Side-chain substitutions in a minibinder against a bacterial pectinacetylesterase

The target was a bacterial pectinacetylesterase, possibly a single domain of it: MQWVEENFQMPFRIFVTGSSAGGYGAIMGFPTIKEAYPDSQVYVLGDAANGIVGEDFQEDSIFNWDIQVPTWIPGFEAGYTPDMEISDVYLNIADYYTDSKLGQFTTAWDWNQTFFYYVMLNIDDPGSWETGWPAEWCSWNSKMLDYAYETADGAPNYRYYIAAGDYHTIMMSPEFYTEDSAGVSFAKWVKMMVNNPLNPHWGSPGGKWQNVECTDCLDPLPCP

The starting minibinder had 91 residues: HDNNILIEIFTDDFTMYVYIDFDEGTIHIVIEIKNSDDVLEITVDDDGNISTFAFSDGGLKYEDAEFVDDDDKINVIVYINGDTVYIYILS

The two are predicted to dock like this:
């Protein structure tokens, strides 16, 4: 933030985003940015950072990042604890900043998020990681959908975009312009997010920033 | 009066700030490499001319940047350490 404060004028709109571990960083860092720019319209998009983690998430194995939650928000006064689900952290942030919009992108079958979820569940069996991780595809997808539905139902300023397929991240890739899920272009969905923040329906008249989920999600295997 | 946006992008390897002033037609990009003092700054003026400044303590190798304005798509492409970074801007 120091570079932004020293090098840029006071922005009217701030769009905060990040991919993978950076997606968690964007959503967790958004409150600090909003406090630093209280007169700005601030939006945050987590890219492939859906919060599906194993029970021993705080171990220092593959997640070499220190989760810091904004301690001024009620419920976070003691910092992050392992009993906090990431989706509940996201919901609590969204409930505190009702004038901001928070979004989450993922593919329905994100291979990388599923891989890390498998690793978290099998931390003591590293020999299994490269070949065993597809066993968690169905459970990862099910938990991802549960978290997406719960957060969007719990916060009117939180929306998800779920695309078909299994690729990981969109913000730094050609799919930014080409992805279309259930007839809604991703690039247009982001544009709707940032263009009309004060509408009670969180979108422009006649166009809506809405929850999006693929109709044919290109399942890699049948799930129960 | 408020036709501008700041975009902050967090990744595993860097933090990127993209400031767009739609009235001036300018883009200002700052890339800060994590766990390093390395910084790349890119300015694109209203004619599409690119100015760059790089600070590197031996790690960052900035090679080039391109500005592409192609029908409803604005891209800045940055070449760093043999990698390509794409910045996609909605217009």
């Amino acid at each position: 933030m120091q570079w932004v404060e020293e090098n840029f004028q006071m922005p009217f709109r701030i769009f905060v985003t990040g991919s993978s571990a950076g997606g968690y960083g964007a959503i967790m860092g958004f409150p600090t940015i909003k406090e630093a720019y209280p007169d700005s319209q601030v939006y945050v998009l987590g890219d492939a950072a859906n919060g599906i983690v194993g029970e021993d998430f705080q171990e220092d194995s593959i997640f070499n990042w220190d989760i810091q939650v904004p301690t001024w928000i009620p419920g976070f006064e003691a910092g992050y604890t392992p009993d906090m689900e990431i989706s509940d952290v996201y919901l609590n942030i969204a409930d505190y900043y009702t004038d901001s919009k928070l979004g989450q992108f993922t593919t329905a079958w994100d291979w990388n998020q599923t891989f890390f979820y498998y690793v978290m569940l099998n931390i003591d069996d590293p020999g299994s990681w490269e070949t065993g991780w597809p066993a968690e595809w169905c459970s990862w997808n099910s938990k991802m959908l549960d978290y997406a539905y719960e957060t969007a139902d719990g916060a009117p300023n939180y929306r998800y975009y779920i695309a078909a397929g299994d690729y990981h991240t969109i913000m730094m890739s050609p799919e930014f312009y080409t992805e279309d899920s259930a007839g809604v272009s991703f690039a247009k969905w982001v544009k709707m997010m940032v263009n009309n923040p004060l509408n009670p329906h969180w979108g422009s008249p006649g166009g809506k920033w809405q929850n999006v989920e693929c109709t044919d999600c290109l399942d890699p295997l049948p799930c129960p | 009066h408020d036709n501008n946006i700041l975009i902050e992008i967090f990744t595993d390897d860097f933090t990127m700030y993209v400031y767009i002033d739609f009235d001036e037609g300018t883009i200002h990009i700052v890339i800060e490499i994590k766990n390093s003092d390395d910084v790349l700054e890119i300015t694109v003026d209203d004619d599409g001319n690119i100015s760059t400044f790089a600070f590197s303590d031996g790690g960052l190798k900035y090679e080039d940047a391109e500005f592409v304005d192609d029908d409803d798509k604005i891209n800045v492409i940055v070449y760093i350490n043999g990698d390509t970074v794409y910045i996609y801007i909605l217009s």

In the modelled site, the binder's first strand paired through backbone hydrogen bonds with the target strand from Arg13 to Ser19. Neighbouring binder strands met target Trp3 and Phe8, while the binder's C-terminal end lay against target Met172, Phe176 and Tyr177. All structures and outcomes here were computed, and none was measured at the bench. Each binder mutant was compared with the incumbent, the best design up to that point.

I9N was predicted to bind far more weakly. Binder Ile9, in the first strand, had rested against target Thr17 and Met172. The mutant could not be placed reliably, so its contacts were unknown, but a polar amide probably suited this site poorly.

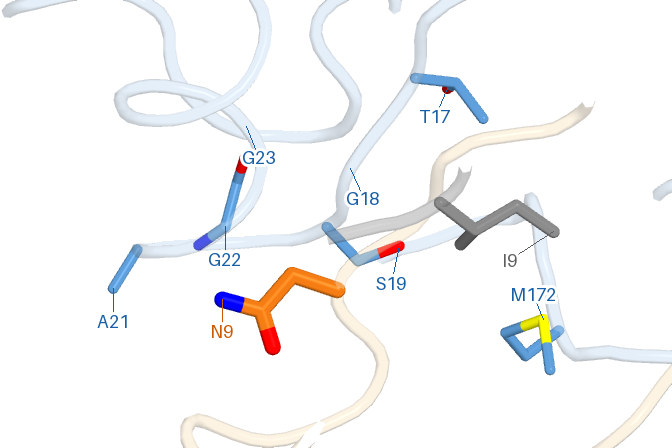
I9N is overlaid on the earlier design's pose, with the old side chain gray, the new one orange and target residues, including Thr17 and Met172, blue. Only one of the repeated predictions is pictured each time, with dashes for its possible hydrogen bonds; some don't hold up in repeat predictions, and the text doesn't count them.

E8I improved predicted binding and became the incumbent. Both residues made backbone hydrogen bonds to target Phe15 and Thr17, but isoleucine added contact with target Ile14 and Ile33. These nonpolar neighbours presumably favored a hydrocarbon over a carboxylate, which is costly to remove from water.

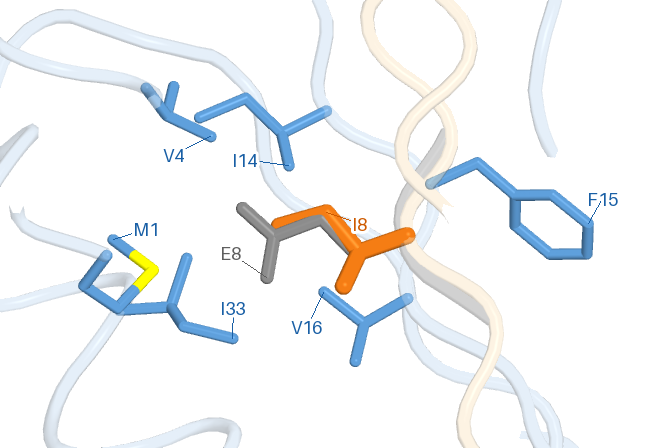
E8I is shown with target Ile14, Phe15, Val16 and Ile33.

H1S left predicted binding unchanged and was not kept. Neither side chain at the binder's N-terminus made lasting contact with the target.

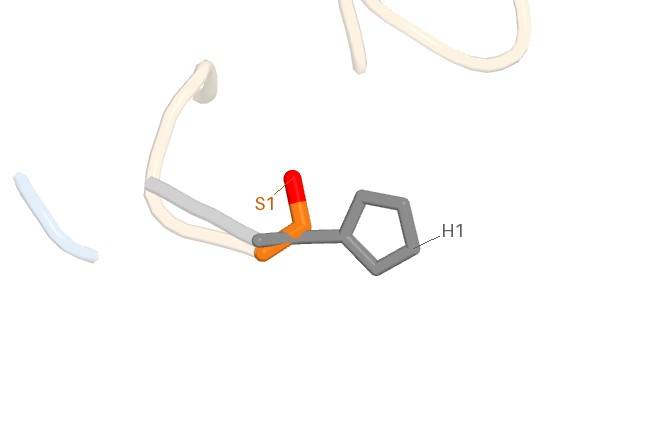
H1S is shown with no target residue near enough to draw.

L6I was expected to be a weaker binder. Like leucine, isoleucine at this first-strand position touched target Val4, Phe8 and Pro11 and paired with the backbone of target Arg13 and Phe15. Elsewhere, contacts were lost, including those of binder Ile9 with target Met172 and binder Phe10 with target Ile33. Branching closer to the backbone may have shifted the strand's fit, and leucine stayed.

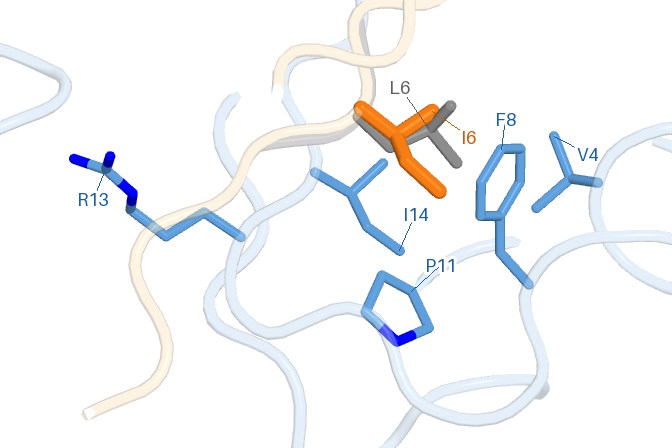
L6I is shown beside target Val4, Phe8 and Pro11.

K61E was predicted to be tolerated, without displacing the incumbent. This binder loop position had no persistent target contact with either charge, which probably explained the indifference.

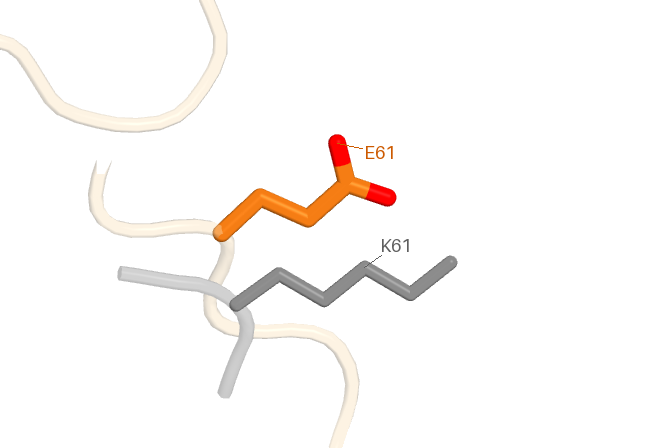
K61E is shown with no target residue in drawing range.

I89F made no appreciable difference to predicted binding and was set aside. Both residues in this binder loop hydrogen-bonded to target Tyr177 through the backbone, an interaction that needs no particular side chain.

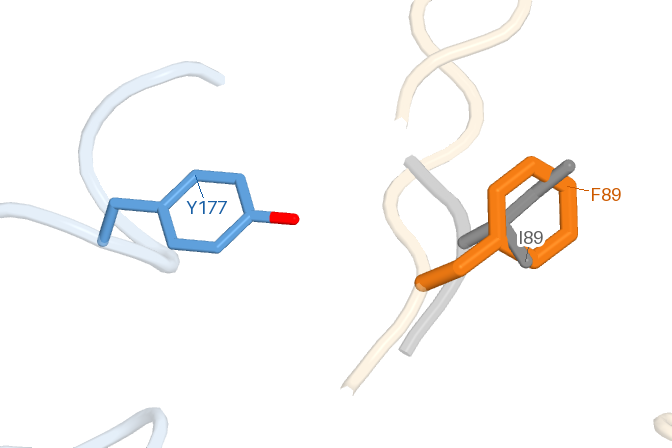
I89F is shown next to target Tyr177.

Y19F was predicted to bind about as well as the incumbent, which stood. Without its hydroxyl, this second-strand ring still met target Phe8 and also reached Pro11, while binder Tyr17 lost its hydrogen bond to target Met1. The hydroxyl appeared dispensable in this background.

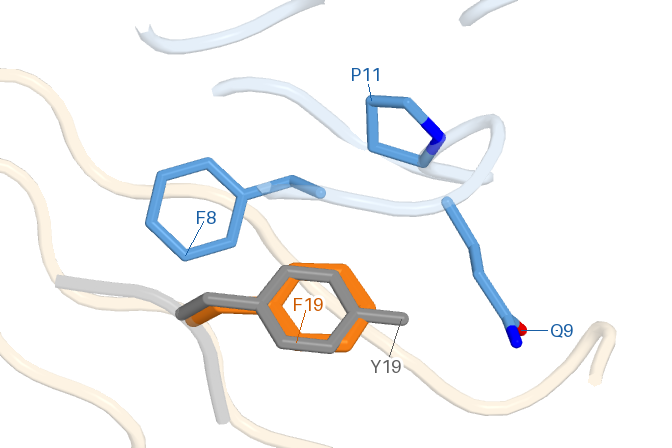
Y19F is shown with target Phe8, Gln9 and Pro11.

V30R was predicted to bind more tightly and was carried forward with E8I. Valine and arginine both lay against target Trp3 from the third strand, but arginine can offer an indole ring a cation–π interaction. That may have helped, as may a new hydrogen bond from binder Tyr19 to the backbone of target Gln9, although other contacts were lost.

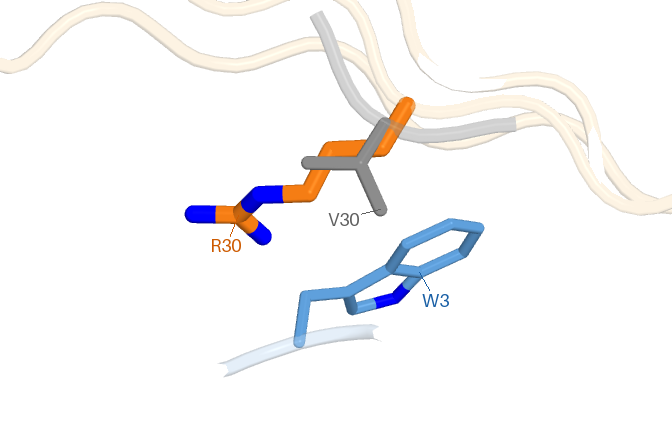
V30R is shown against target Trp3.

Y88S reduced predicted binding and was dropped. Binder Tyr88, in the eighth strand, had touched target Met172, Ser173, Phe176 and Tyr177 and hydrogen-bonded to the Ser173 backbone. Serine retained only Tyr177, suggesting that a small polar residue left this largely nonpolar patch poorly covered.

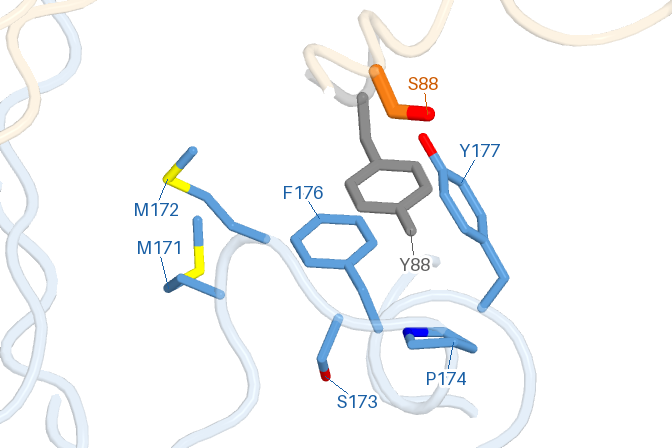
Y88S is shown with target Met172, Ser173, Phe176 and Tyr177.

L6R was predicted to be severely damaging. Binder Leu6 sat among target Met1, Val4, Pro11 and Ile14 in the incumbent, whereas the mutant had no dependable docked position. A long, charged side chain was probably incompatible with a hydrophobic cluster where even isoleucine had fallen short.

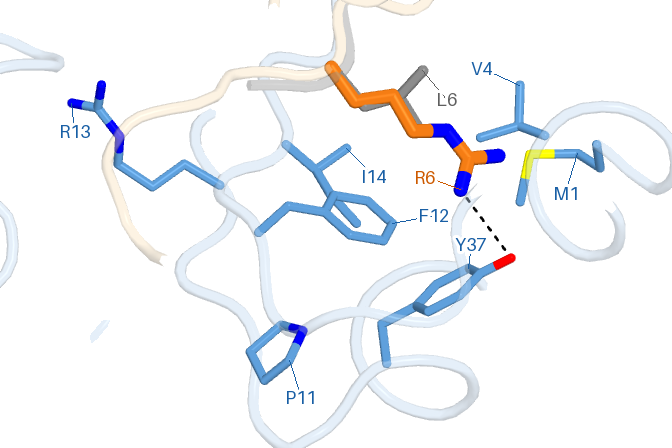
L6R is shown among target Met1, Val4, Pro11 and Ile14.

I5W was predicted to bind much worse. Binder Ile5 had leaned on target Arg13, and tryptophan reached target Phe15, Tyr43 and Val194 as well. However, binder Asn4 rearranged its hydrogen bonds and binder Ile8 lost target Ile14. The bulky ring may have won its extra contacts by disturbing the first strand.

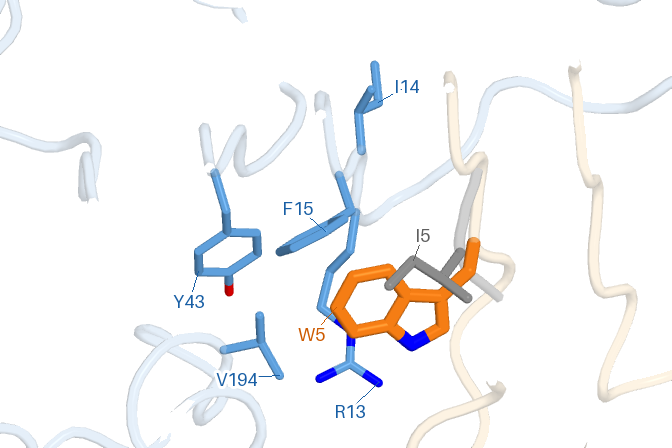
I5W is shown with target Arg13, Phe15, Tyr43 and Val194.

With I8Q, predicted binding was sharply reduced, so isoleucine remained. Glutamine preserved the backbone pairing with target Phe15 and Thr17 but gave up contact with target Met1 and Ile14. Since neutral glutamine and charged glutamate both trailed isoleucine, nonpolar packing seemed to matter here beyond the mere removal of charge.

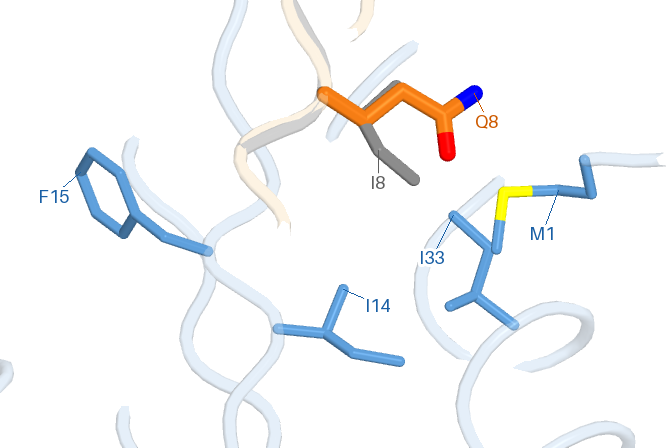
I8Q is shown near target Met1, Ile14, Phe15 and Ile33.

Y88P was expected to be a far stronger binder and joined E8I and V30R in the incumbent. Proline kept tyrosine's contacts with target Phe176 and Tyr177 and relinquished Met172 and Ser173, while binder Val85 picked up target Met172 and binder Phe10 regained target Ile33. Unlike serine, proline offered a nonpolar ring to target Phe176. Its compact shape and restricted backbone may also have seated this segment better than tyrosine did.

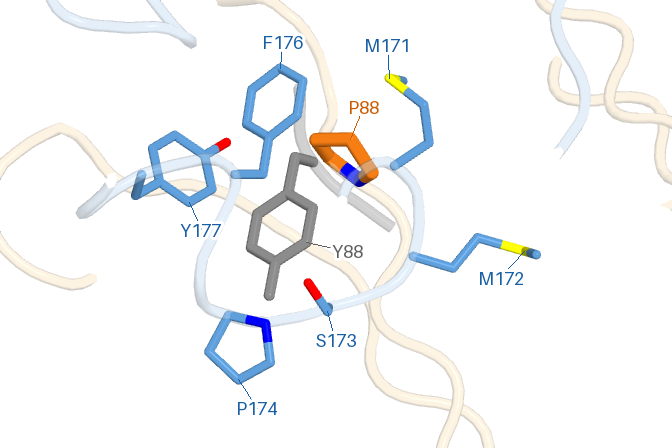
Y88P is shown beside target Met172, Phe176 and Tyr177.

K73G was predicted to be neutral and was not adopted. Binder Lys73, in the seventh strand, had touched target Tyr177, and glycine lost that contact, which apparently contributed little.

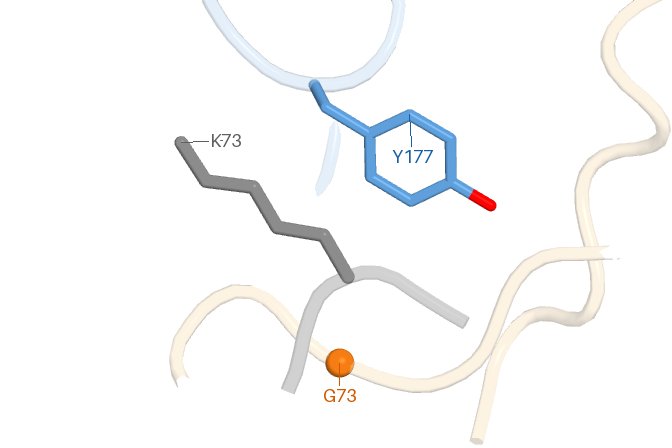
K73G is shown with target Tyr177.

Predicted binding was essentially unchanged by V85L, and valine stayed. Leucine in the eighth strand only grazed target Met172, which valine had contacted. Binder Met16 gained contact with that methionine as binder Thr11 lost it, so the changes may have balanced.

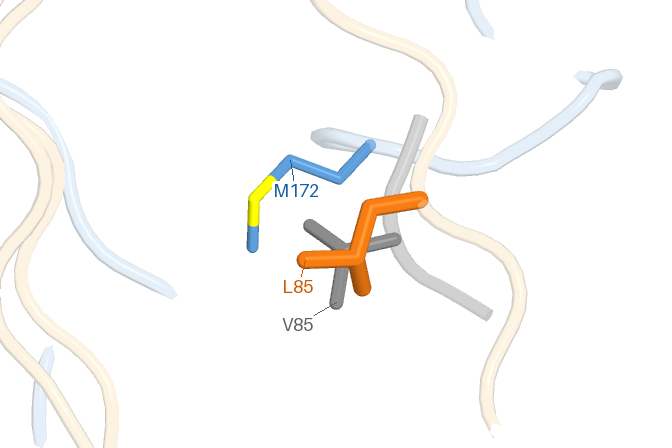
V85L is shown next to target Met172.

I5L was predicted to be advantageous and became the incumbent. Leucine rested against target Arg13 just as isoleucine had, and elsewhere contacts were only lost, so the contacts did not explain the gain. Given the tryptophan result, a moderately sized aliphatic side chain seemed to suit this position.

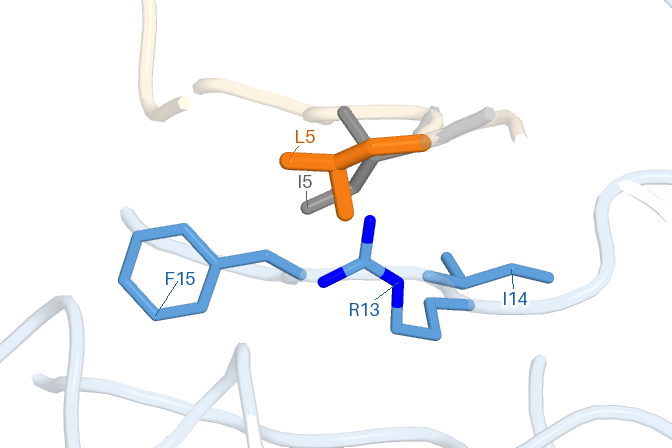
I5L is shown with target Arg13, Ile14 and Phe15.

Y17R was predicted to bind about equally well and was not retained. Binder Tyr17, in the second strand, had touched target Met1 and Trp3 and hydrogen-bonded to the Met1 backbone. Arginine kept only Trp3, perhaps compensated by renewed contact between binder Tyr19 and target Pro11.

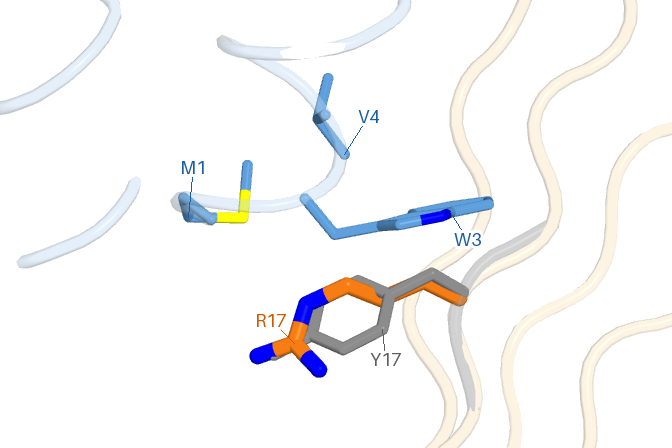
Y17R is shown near target Met1, Trp3 and Val4.

The best design of the series was I5L+E8I+V30R+Y88P, which had a confidently modelled interface and was predicted to bind far more tightly than the start: HDNNLLIIIFTDDFTMYVYIDFDEGTIHIRIEIKNSDDVLEITVDDDGNISTFAFSDGGLKYEDAEFVDDDDKINVIVYINGDTVYIPILS

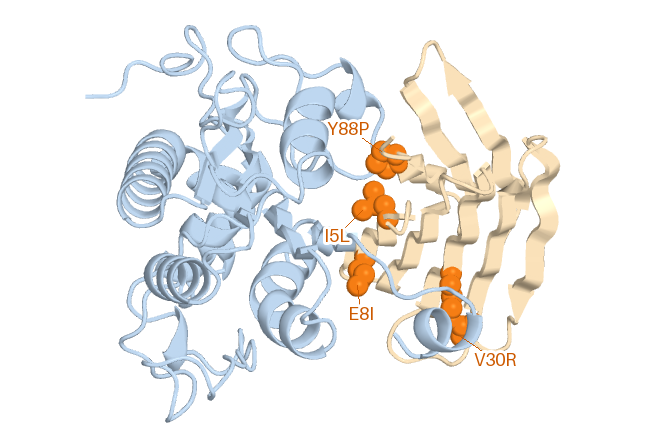
The whole final complex is shown with the target pale blue, the binder pale orange and the side chains of I5L+E8I+V30R+Y88P as orange spheres.

Taken together, the predictions favored a binder whose first strand paired with target Arg13 to Ser19 and carried well-fitted hydrophobic side chains: leucine at binder positions 5 and 6, and isoleucine at 8 and 9. On the flanks, they favored arginine at binder position 30 against target Trp3, and proline at 88 against target Phe176 and Tyr177. Binder positions 1, 17, 19, 61, 73, 85 and 89 each tolerated the one alternative tried. The choices to avoid, by these predictions, were polar or charged residues at binder positions 6, 8 and 9, isoleucine at 6, a ring as bulky as tryptophan at 5, and serine at 88.